A glutamine in a short loop between two β strands marked the site addressed on the SSB domain of Thermus aquaticus single-stranded DNA-binding protein. The binder was an antibody Fv, with heavy (HC) and light (LC) chains each numbered sequentially. All structures and binding effects came from computation rather than experiment.

Target sequence: LNQVILMGNLTRDPDLRYTPQGTAVVRLGLAVNERRRGQEEERTHFLEVQAWRELAEWASELRKGDGLLVIGRLVNDSWTSSSGERRFQTRVEALRLERPT

Starting Fv: VH: EVQLVESGGGLVQPGGSLRLSCAASGFTKPSPVSNWVRQAPGKGLEWVGQIIKVKDEVTTHYAESVKGRFTISRDDSKNSLYLQMNSLKTEDTAVYYCARLRNTFDETEMYWGQGTTVTVSS VL: DIVMTQTPLSLSVTPGQPASISCKSSQSLYDHLYGDFLNWVLQKPGQSPQRLIYEASNRDSGVPDRFSGSGSGTDFTLKISRVEAEDVGVYYCMQTVKYWTFGQGTKLEIK

The predicted pose of the binder on its target:
């Protein structure tokens, strides 16, 4: 089982791009606020969410600050950079996106 | 039903010009990525160029064999794609296809028109 | 420029027998975020091209499961497990990393 459920607000306008093959992909910055029991400080988690195809095109119309419910999965990427360094990134791949209302 | 229909082909002399159109129907949104592909008689497929629109930014790219002579444009209000061909050469003789991409939830679909024939001959 | 090389260029197959077409690219088509930018396209006699396989191994809607794509990076294969008369045509591999480039085509015939 690999499932993530998040609710938060966009930190920037969506970054919509198209691959040369024409597949839509969007990158979303999501701020998720959390207050743990017994702590006064609210902690904010900044997460990257990626969506594909029709979902990406839908999400591209959102704006910085918009609320968003994300249902997706965690994905780990690893690759070698142009400088030869090994790079790792964990991202959320969205399966559903909804505006909280 | 989704359809792409090319038109505007015909016979033209070397050095002439011709404008091809590709009209789309059955699409609810203009395609962000569209391509022109050609096929000379008895030969394989050859990419001609593409037009990409992301938000308000439009970019075009062309095969070296047509760069400077061909121009791709689009009219989203008519859901149409155009190929302006200038300074035509006999080697431009081919069937010209438009190809368009559409994103759904689970795939990026590719649609092709039926082609329009351009003959460049003196 | 990315060069796409297909082998064989012509293939004659007895109905019901398997067929295999190889495609090699001069550079890797793999992207760690998007997978392999490799498509297979079929052009049946007198028809427009139609895509069969995208991202190296995914069948387009309506494509029979006797067609399968495999490979990654620079080496790709299209297999037809049991060739049928309707499979006749020219098969092209096609990269989409930098614009589009087609292989030379493989003509499939029934013998």
């Amino acid at each position: 089982l690999n499932q993530v459920i998040l609710m938060g607000n966009l930190t920037r306008d969506p970054d919509l791009r198209y691959t040369p093959q024409g597949t839509a992909v969007v990158r979303l910055g999501l701020a998720v606020n959390e207050r743990r029991r017994g702590q006064e400080e609210e902690r904010t988690h900044f997460l990257e969410v990626q969506a594909w195809r029709e979902l990406a095109e839908w999400a591209s119309e959102l704006r910085k600050g918009d609320g968003l419910l994300v249902i997706g999965r965690l994905v780990n990427d690893s690759w070698t950079s142009s400088s030869g360094e090994r790079r790792f990134q964990t991202r959320v791949e969205a399966l559903r996106l909804e505006r909280p209302t | 039903e989704v359809q792409l229909v090319e038109s505007g082909g015909g016979l033209v002399q070397p050095g002439g010009s011709l404008r091809l159109s590709c009209a789309a129907s059955g699409f609810t949104k203009p395609s962000p990525v569209s391509n022109w592909v050609r096929q000379a008689p008895g030969k394989g497929l050859e990419w001609v160029g593409q037009i990409i629109k992301v938000k308000d930014e439009v970019t075009t790219h062309y095969a070296e064999s047509v760069k400077g002579r061909f121009t791709i444009s689009r009219d989203d209000s008519k859901n149409s794609l155009y190929l302006q061909m200038n300074s035509l050469k006999t080697e431009d003789t081919a069937v010209y296809y438009c190809a368009r991409l559409r994103n759904t939830f689970d795939e990026t679909e590719m649609y092709w028109g039926q082609g329009t024939t351009v003959t460049v001959s003196s | 420029d990315i060069v796409m090389t297909q082998t064989p260029l012509s293939l004659s197959v007895t109905p019901g027998q398997p067929a295999s077409i190889s495609c090699k690219s001069s550079q890797s088509l793999y992207d760690h975020l998007y997978g392999d930018f490799l498509n297979w396209v079929l052009q049946k006699p007198g028809q427009s091209p139609q895509r069969l396989i995208y991202e190296a191994s995914n069948r387009d809607s309506g494509v029979p499961d006797r067609f399968s794509g495999s490979g990654s990076g620079t080496d790709f294969t299209l297999k037809i497990s049991r060739v049928e008369a309707e499979d006749v045509g020219v098969y092209y591999c096609m990269q989409t990393v930098k614009y589009w480039t087609f292989g030379q085509g493989t003509k499939l015939e029934i013998k």

That glutamine, target Q21, was held by LC F37, N39 and T96. HC P32, V33 and V54 gathered around target Y18, while the third HC loop spanned target G22 to A24 and reached R53, E54 and E57. Each mutant was built from and compared with the parent, the best design up to that point.

HC L101Y made the modelled interaction much weaker. The leucine, in the third HC loop, had rested against target G22, and the mutant could not be placed reliably on the target. The larger ring may not have fitted in this background, and the parent was retained.

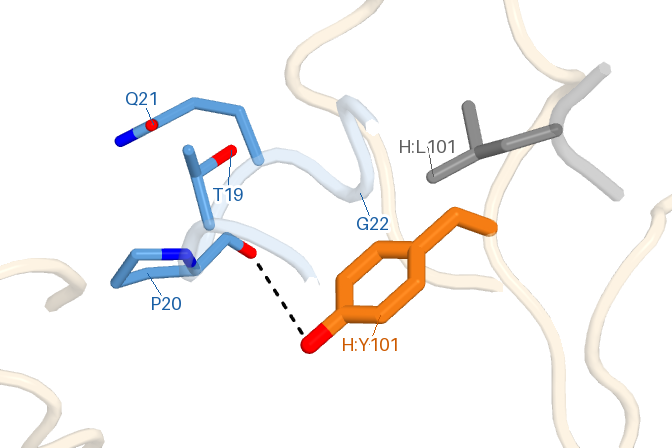
HC L101Y beside target T19, P20, Q21 and G22, with the old side chain in gray, the new one in orange and target residues in blue. Each close-up shows one of several predicted models, with close polar atoms joined by dashes; only those that persist from model to model count as bonds in the text.

With HC P32G, the modelled interaction became stronger, and this mutant became the parent. The proline in the first HC loop had packed against target Y18, which glycine only grazed, and LC Y34 lost contact with target V25. These losses did not explain the gain, which may have come from greater backbone freedom.

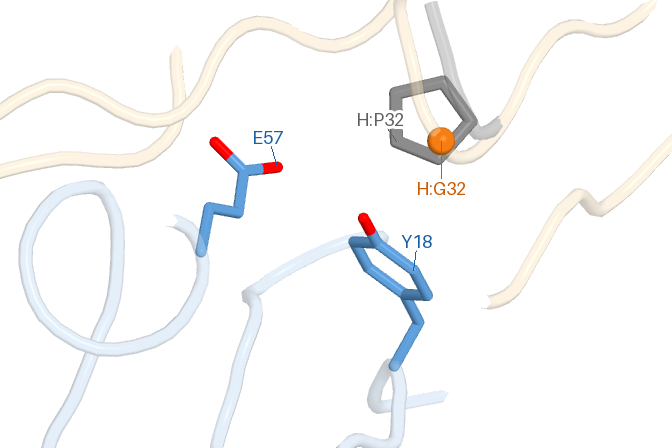
HC P32G with target Y18 and E57.

Combining HC K29W and F105H with LC H32V and F37N left predicted binding about the same. HC H105 made a backbone hydrogen bond to target E54, while HC W29 found no lasting partner. The smaller LC residues gave up packing on target W79, T19 and P20. New contacts, including HC S31 on target Y18, may have compensated, but the mutations were not kept.

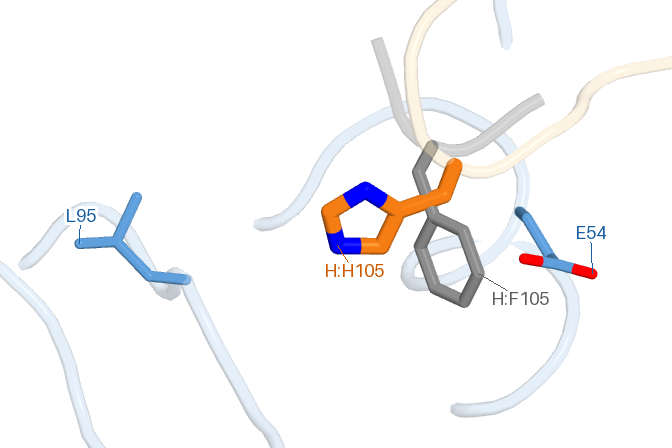
HC F105H with target E54 and L95.

HC D106Y had no appreciable effect on the modelled interaction and was set aside. Aspartate and tyrosine both only brushed target R53, suggesting that the negative charge contributed little. Elsewhere, HC K29 gained a salt bridge to target E61 without evident benefit.

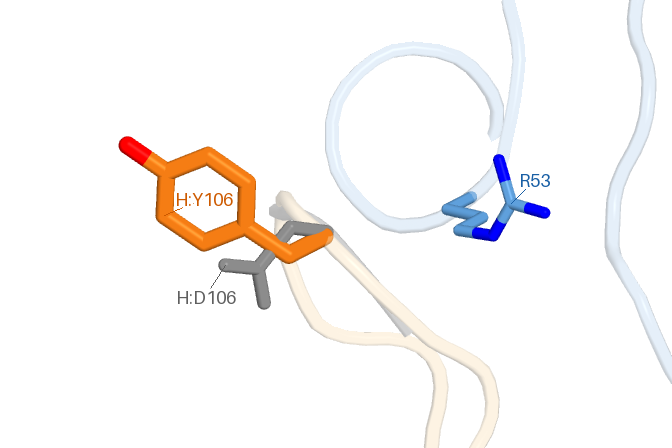
HC D106Y beside target R53.

The double mutant HC T104E and F105R gave a weaker modelled interaction and was discarded. HC E104 preserved the main-chain hydrogen bond with target E54 but brought its own negative charge close to that glutamate. HC R105, like the phenylalanine, made only glancing contact. Repulsion was a plausible cause, although the mutations were not tested separately.

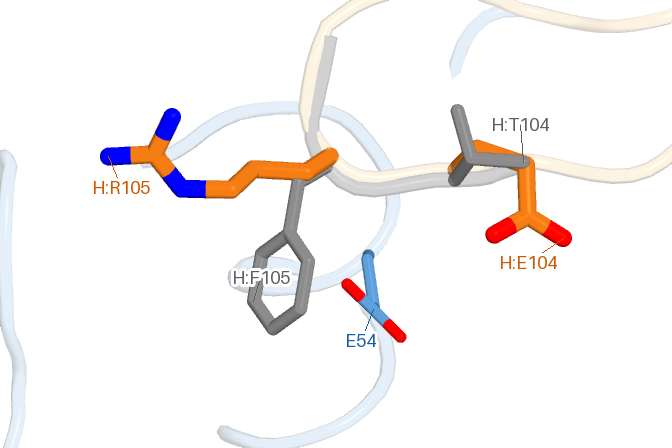
HC T104E and F105R near target E54.

Pairing HC F105N with LC V97M also weakened the modelled interaction. HC N105 formed a backbone hydrogen bond to target E54, and LC M97 stayed at the fringe of target P20, as valine had. HC L101 shifted from target G22 to Q21. The contacts offered no clear explanation, and the parent stood.

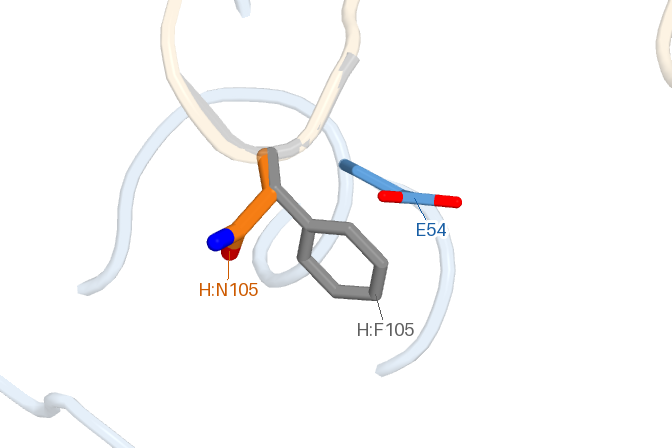
HC F105N next to target E54.

After LC H32S, predicted binding was essentially unchanged. The histidine in the first LC loop had lain against target W79, whereas serine made no persistent contact. That ring packing therefore appeared dispensable, though the mutation was not adopted.

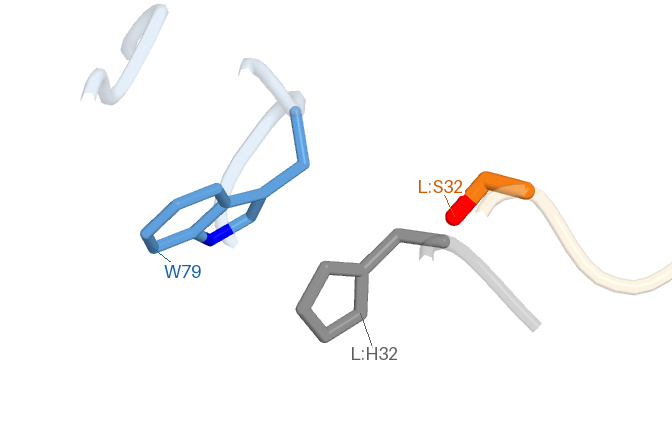
LC H32S with target W79.

HC N103K together with LC D36H weakened the modelled interaction sharply, and neither was kept. HC N103 had hydrogen-bonded to the backbone of target G22 and A24 and to E57, while LC D36 had scarcely reached target Q21. No dependable binding arrangement emerged for the mutant. Loss of the asparagine was the likelier cause, since lysine cannot both donate and accept hydrogen bonds as a compact amide does.

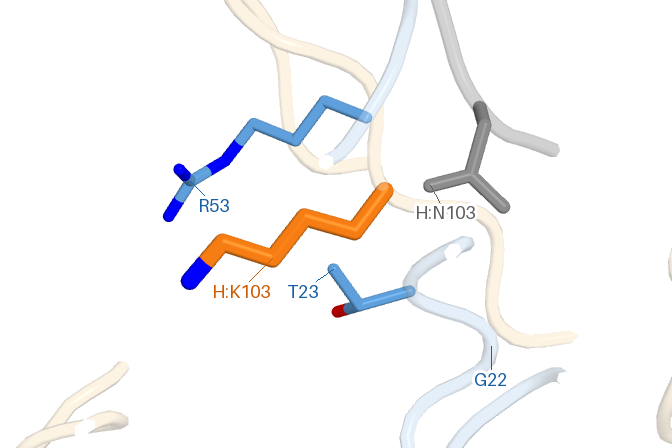
HC N103K with target G22, T23 and R53, the old binder superimposed on the new pose.

For HC T108N, the modelled interaction was weaker than the parent's, and the threonine was retained. It had both packed against and hydrogen-bonded to target T23. Asparagine bonded to the backbone of target G22 instead, and HC N103 also lost its packing on T23. Threonine's combination of hydroxyl and methyl groups apparently suited this strand better.

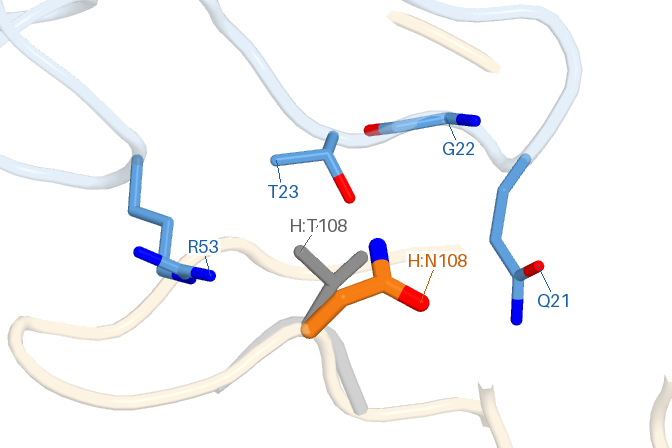
HC T108N among target Q21, G22, T23 and R53.

A mutant carrying HC V54Y, N103K and F105Y with LC Y34K showed much weaker predicted binding and was dropped. Its position on the target was uncertain. Besides removing the HC N103 amide, it replaced the HC valine that sat on target L16 and Y18 and the LC tyrosine that covered target T19 and W52. No single mutation could be blamed.

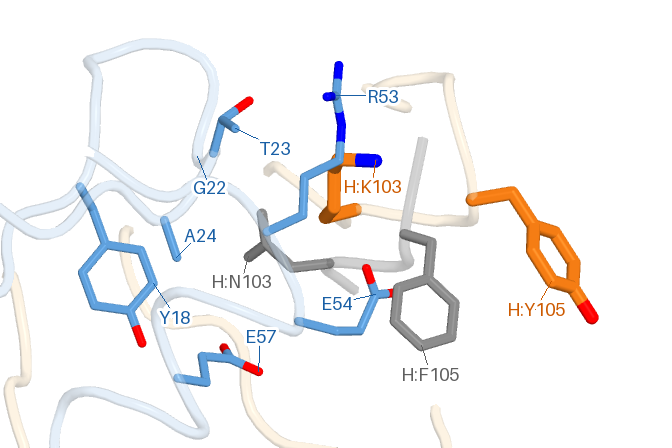
HC N103K and F105Y with target Y18, G22 to A24, R53, E54 and E57.

When HC S31N was combined with HC L101Y, the modelled interaction became much stronger, and both were carried forward. The serine had made no stable contact, but HC N31 packed against target L16 and Y18, and both it and HC G32 formed backbone hydrogen bonds to Y18. HC Y101 covered target Q21 as well as G22, where the lack of a side chain can leave room for a flat ring. Because HC L101Y alone had been harmful in the starting design, its fit probably depended on HC G32, N31 or both.

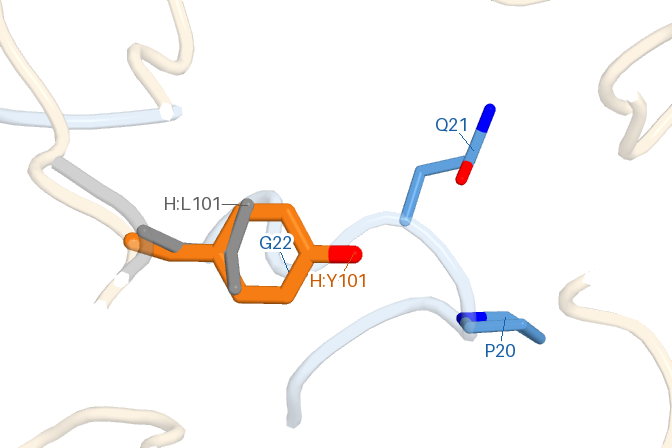
HC L101Y with target P20, Q21 and G22.

HC K29S, R102K and F105P with LC L33K strengthened the modelled interaction further, giving a new parent. HC P105 packed against target E54 in place of a backbone hydrogen bond, and HC S29 kept the lysine's contact with target E57. HC position 102 and LC position 33 had no regular target partner before or after. Proline may have steadied the third HC loop, but its contribution was not isolated.

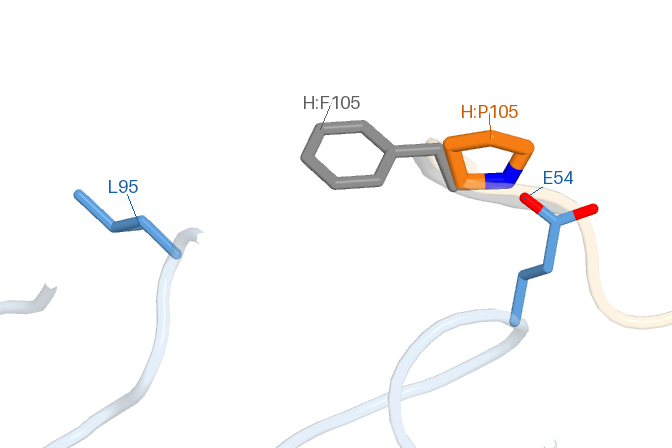
HC F105P with target E54 and L95.

Introducing HC N31W, V33L, N103V and D106E produced a far weaker modelled interaction, so the parent remained. HC W31 and L33 still lay against target Y18, and HC E106 stayed peripheral. HC V103 retained some packing, but its nonpolar side chain could not bond to the backbone of target G22 and A24. Hydrogen bonds from HC G32 to target Y18 and HC T104 to target E54 also disappeared, suggesting that packing could not substitute for this polar network.

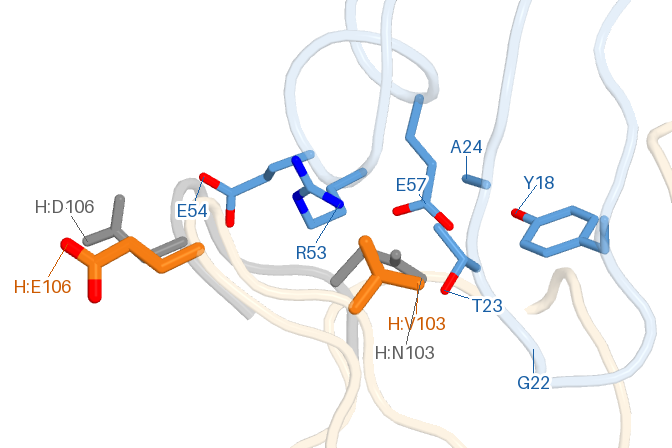
HC N103V and D106E with target Y18, G22 to A24, R53, E54 and E57.

With HC P30H, G32M, N103E and E107S, predicted binding weakened, and the set was rejected. HC E103 kept the hydrogen bond to target A24, lost the one to G22 and placed a negative charge near E57. HC M32 lacked the glycine's backbone bond to target Y18, while HC H30 and S107 hardly met the target. Either repulsion or the lost bonds could have contributed.

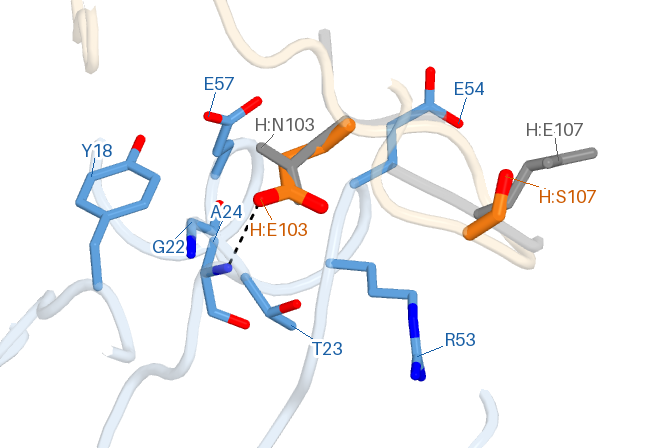
HC N103E and E107S with target Y18, G22 to A24, R53, E54 and E57.

HC D106Y plus LC T96V made little difference to the modelled interaction and was not carried forward. In the third LC loop, valine lost the threonine's hydrogen bond to target Q21 but packed against both P20 and Q21. HC Y101 and LC R51 gained hydrogen bonds to that glutamine, perhaps making up the loss. HC Y106 again only skimmed target R53.

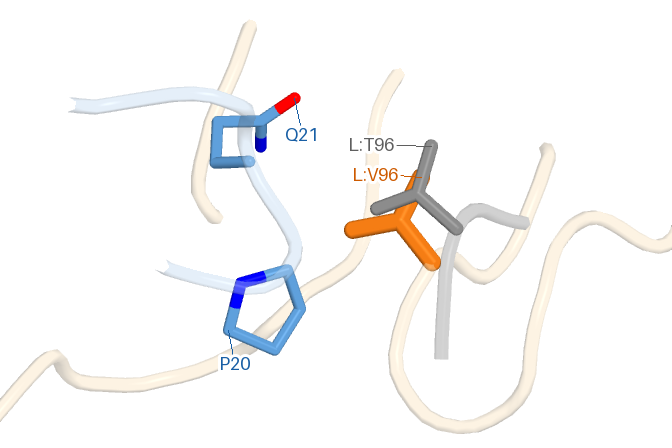
LC T96V beside target P20 and Q21.

The HC S29H and N31Y mutant was about level with the parent in predicted binding and did not replace it. Both positions kept their packing, while HC H29 added a hydrogen bond to the backbone of target E57 and HC Y31 added one to target E61. These gains may have been offset by the loss of bonds from HC G32 to target Y18 and HC K55 to target S60.

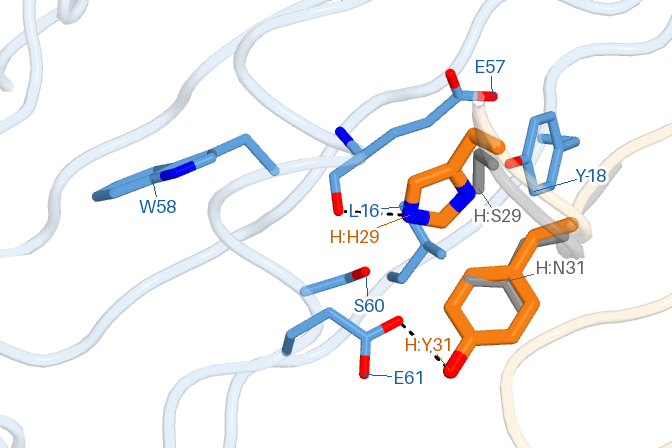
HC S29H and N31Y with target L16, Y18, E57, W58, S60 and E61.

The best design overall carried HC K29S, S31N, P32G, L101Y, R102K and F105P with LC L33K. Its interface was confidently predicted, and its modelled interaction was much stronger than that of the starting Fv.

Final Fv: VH: EVQLVESGGGLVQPGGSLRLSCAASGFTSPNGVSNWVRQAPGKGLEWVGQIIKVKDEVTTHYAESVKGRFTISRDDSKNSLYLQMNSLKTEDTAVYYCARYKNTPDETEMYWGQGTTVTVSS VL: DIVMTQTPLSLSVTPGQPASISCKSSQSLYDHKYGDFLNWVLQKPGQSPQRLIYEASNRDSGVPDRFSGSGSGTDFTLKISRVEAEDVGVYYCMQTVKYWTFGQGTKLEIK

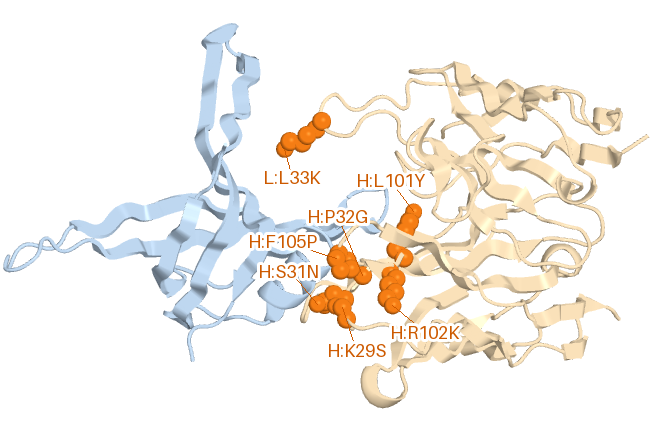
The whole final complex, with the target in pale blue, the binder in pale orange and side chains that differ from the start as orange spheres.

Taken together, the predictions favored a binder that enclosed the target's Y18 to A24 segment and hydrogen-bonded to its backbone. Short polar side chains suited the center, with asparagine at HC 103 for target G22 and A24 and threonine at HC 108 for target T23. Target L16 and Y18 were best served by asparagine at HC 31 and glycine at HC 32, supported by HC V33 and V54. Tyrosine at HC 101 was favored over target Q21 and G22 only alongside that altered first loop. LC F37, N39, E55 and T96 surrounded target Q21, and LC Y34 supplied aromatic packing on target T19 and W52. At the target helix, the HC T104 backbone and HC P105 met E54, HC S29 met E57 and HC K55 reached S60.

The predictions disfavored asparagine at HC 108, every mutant that replaced HC N103, and those that put glutamate close to target E54 or E57, although the latter two patterns rested on combined mutations. Tyrosine at HC 106, packing on target W79 and extra bonds to target E61 offered no clear predicted advantage.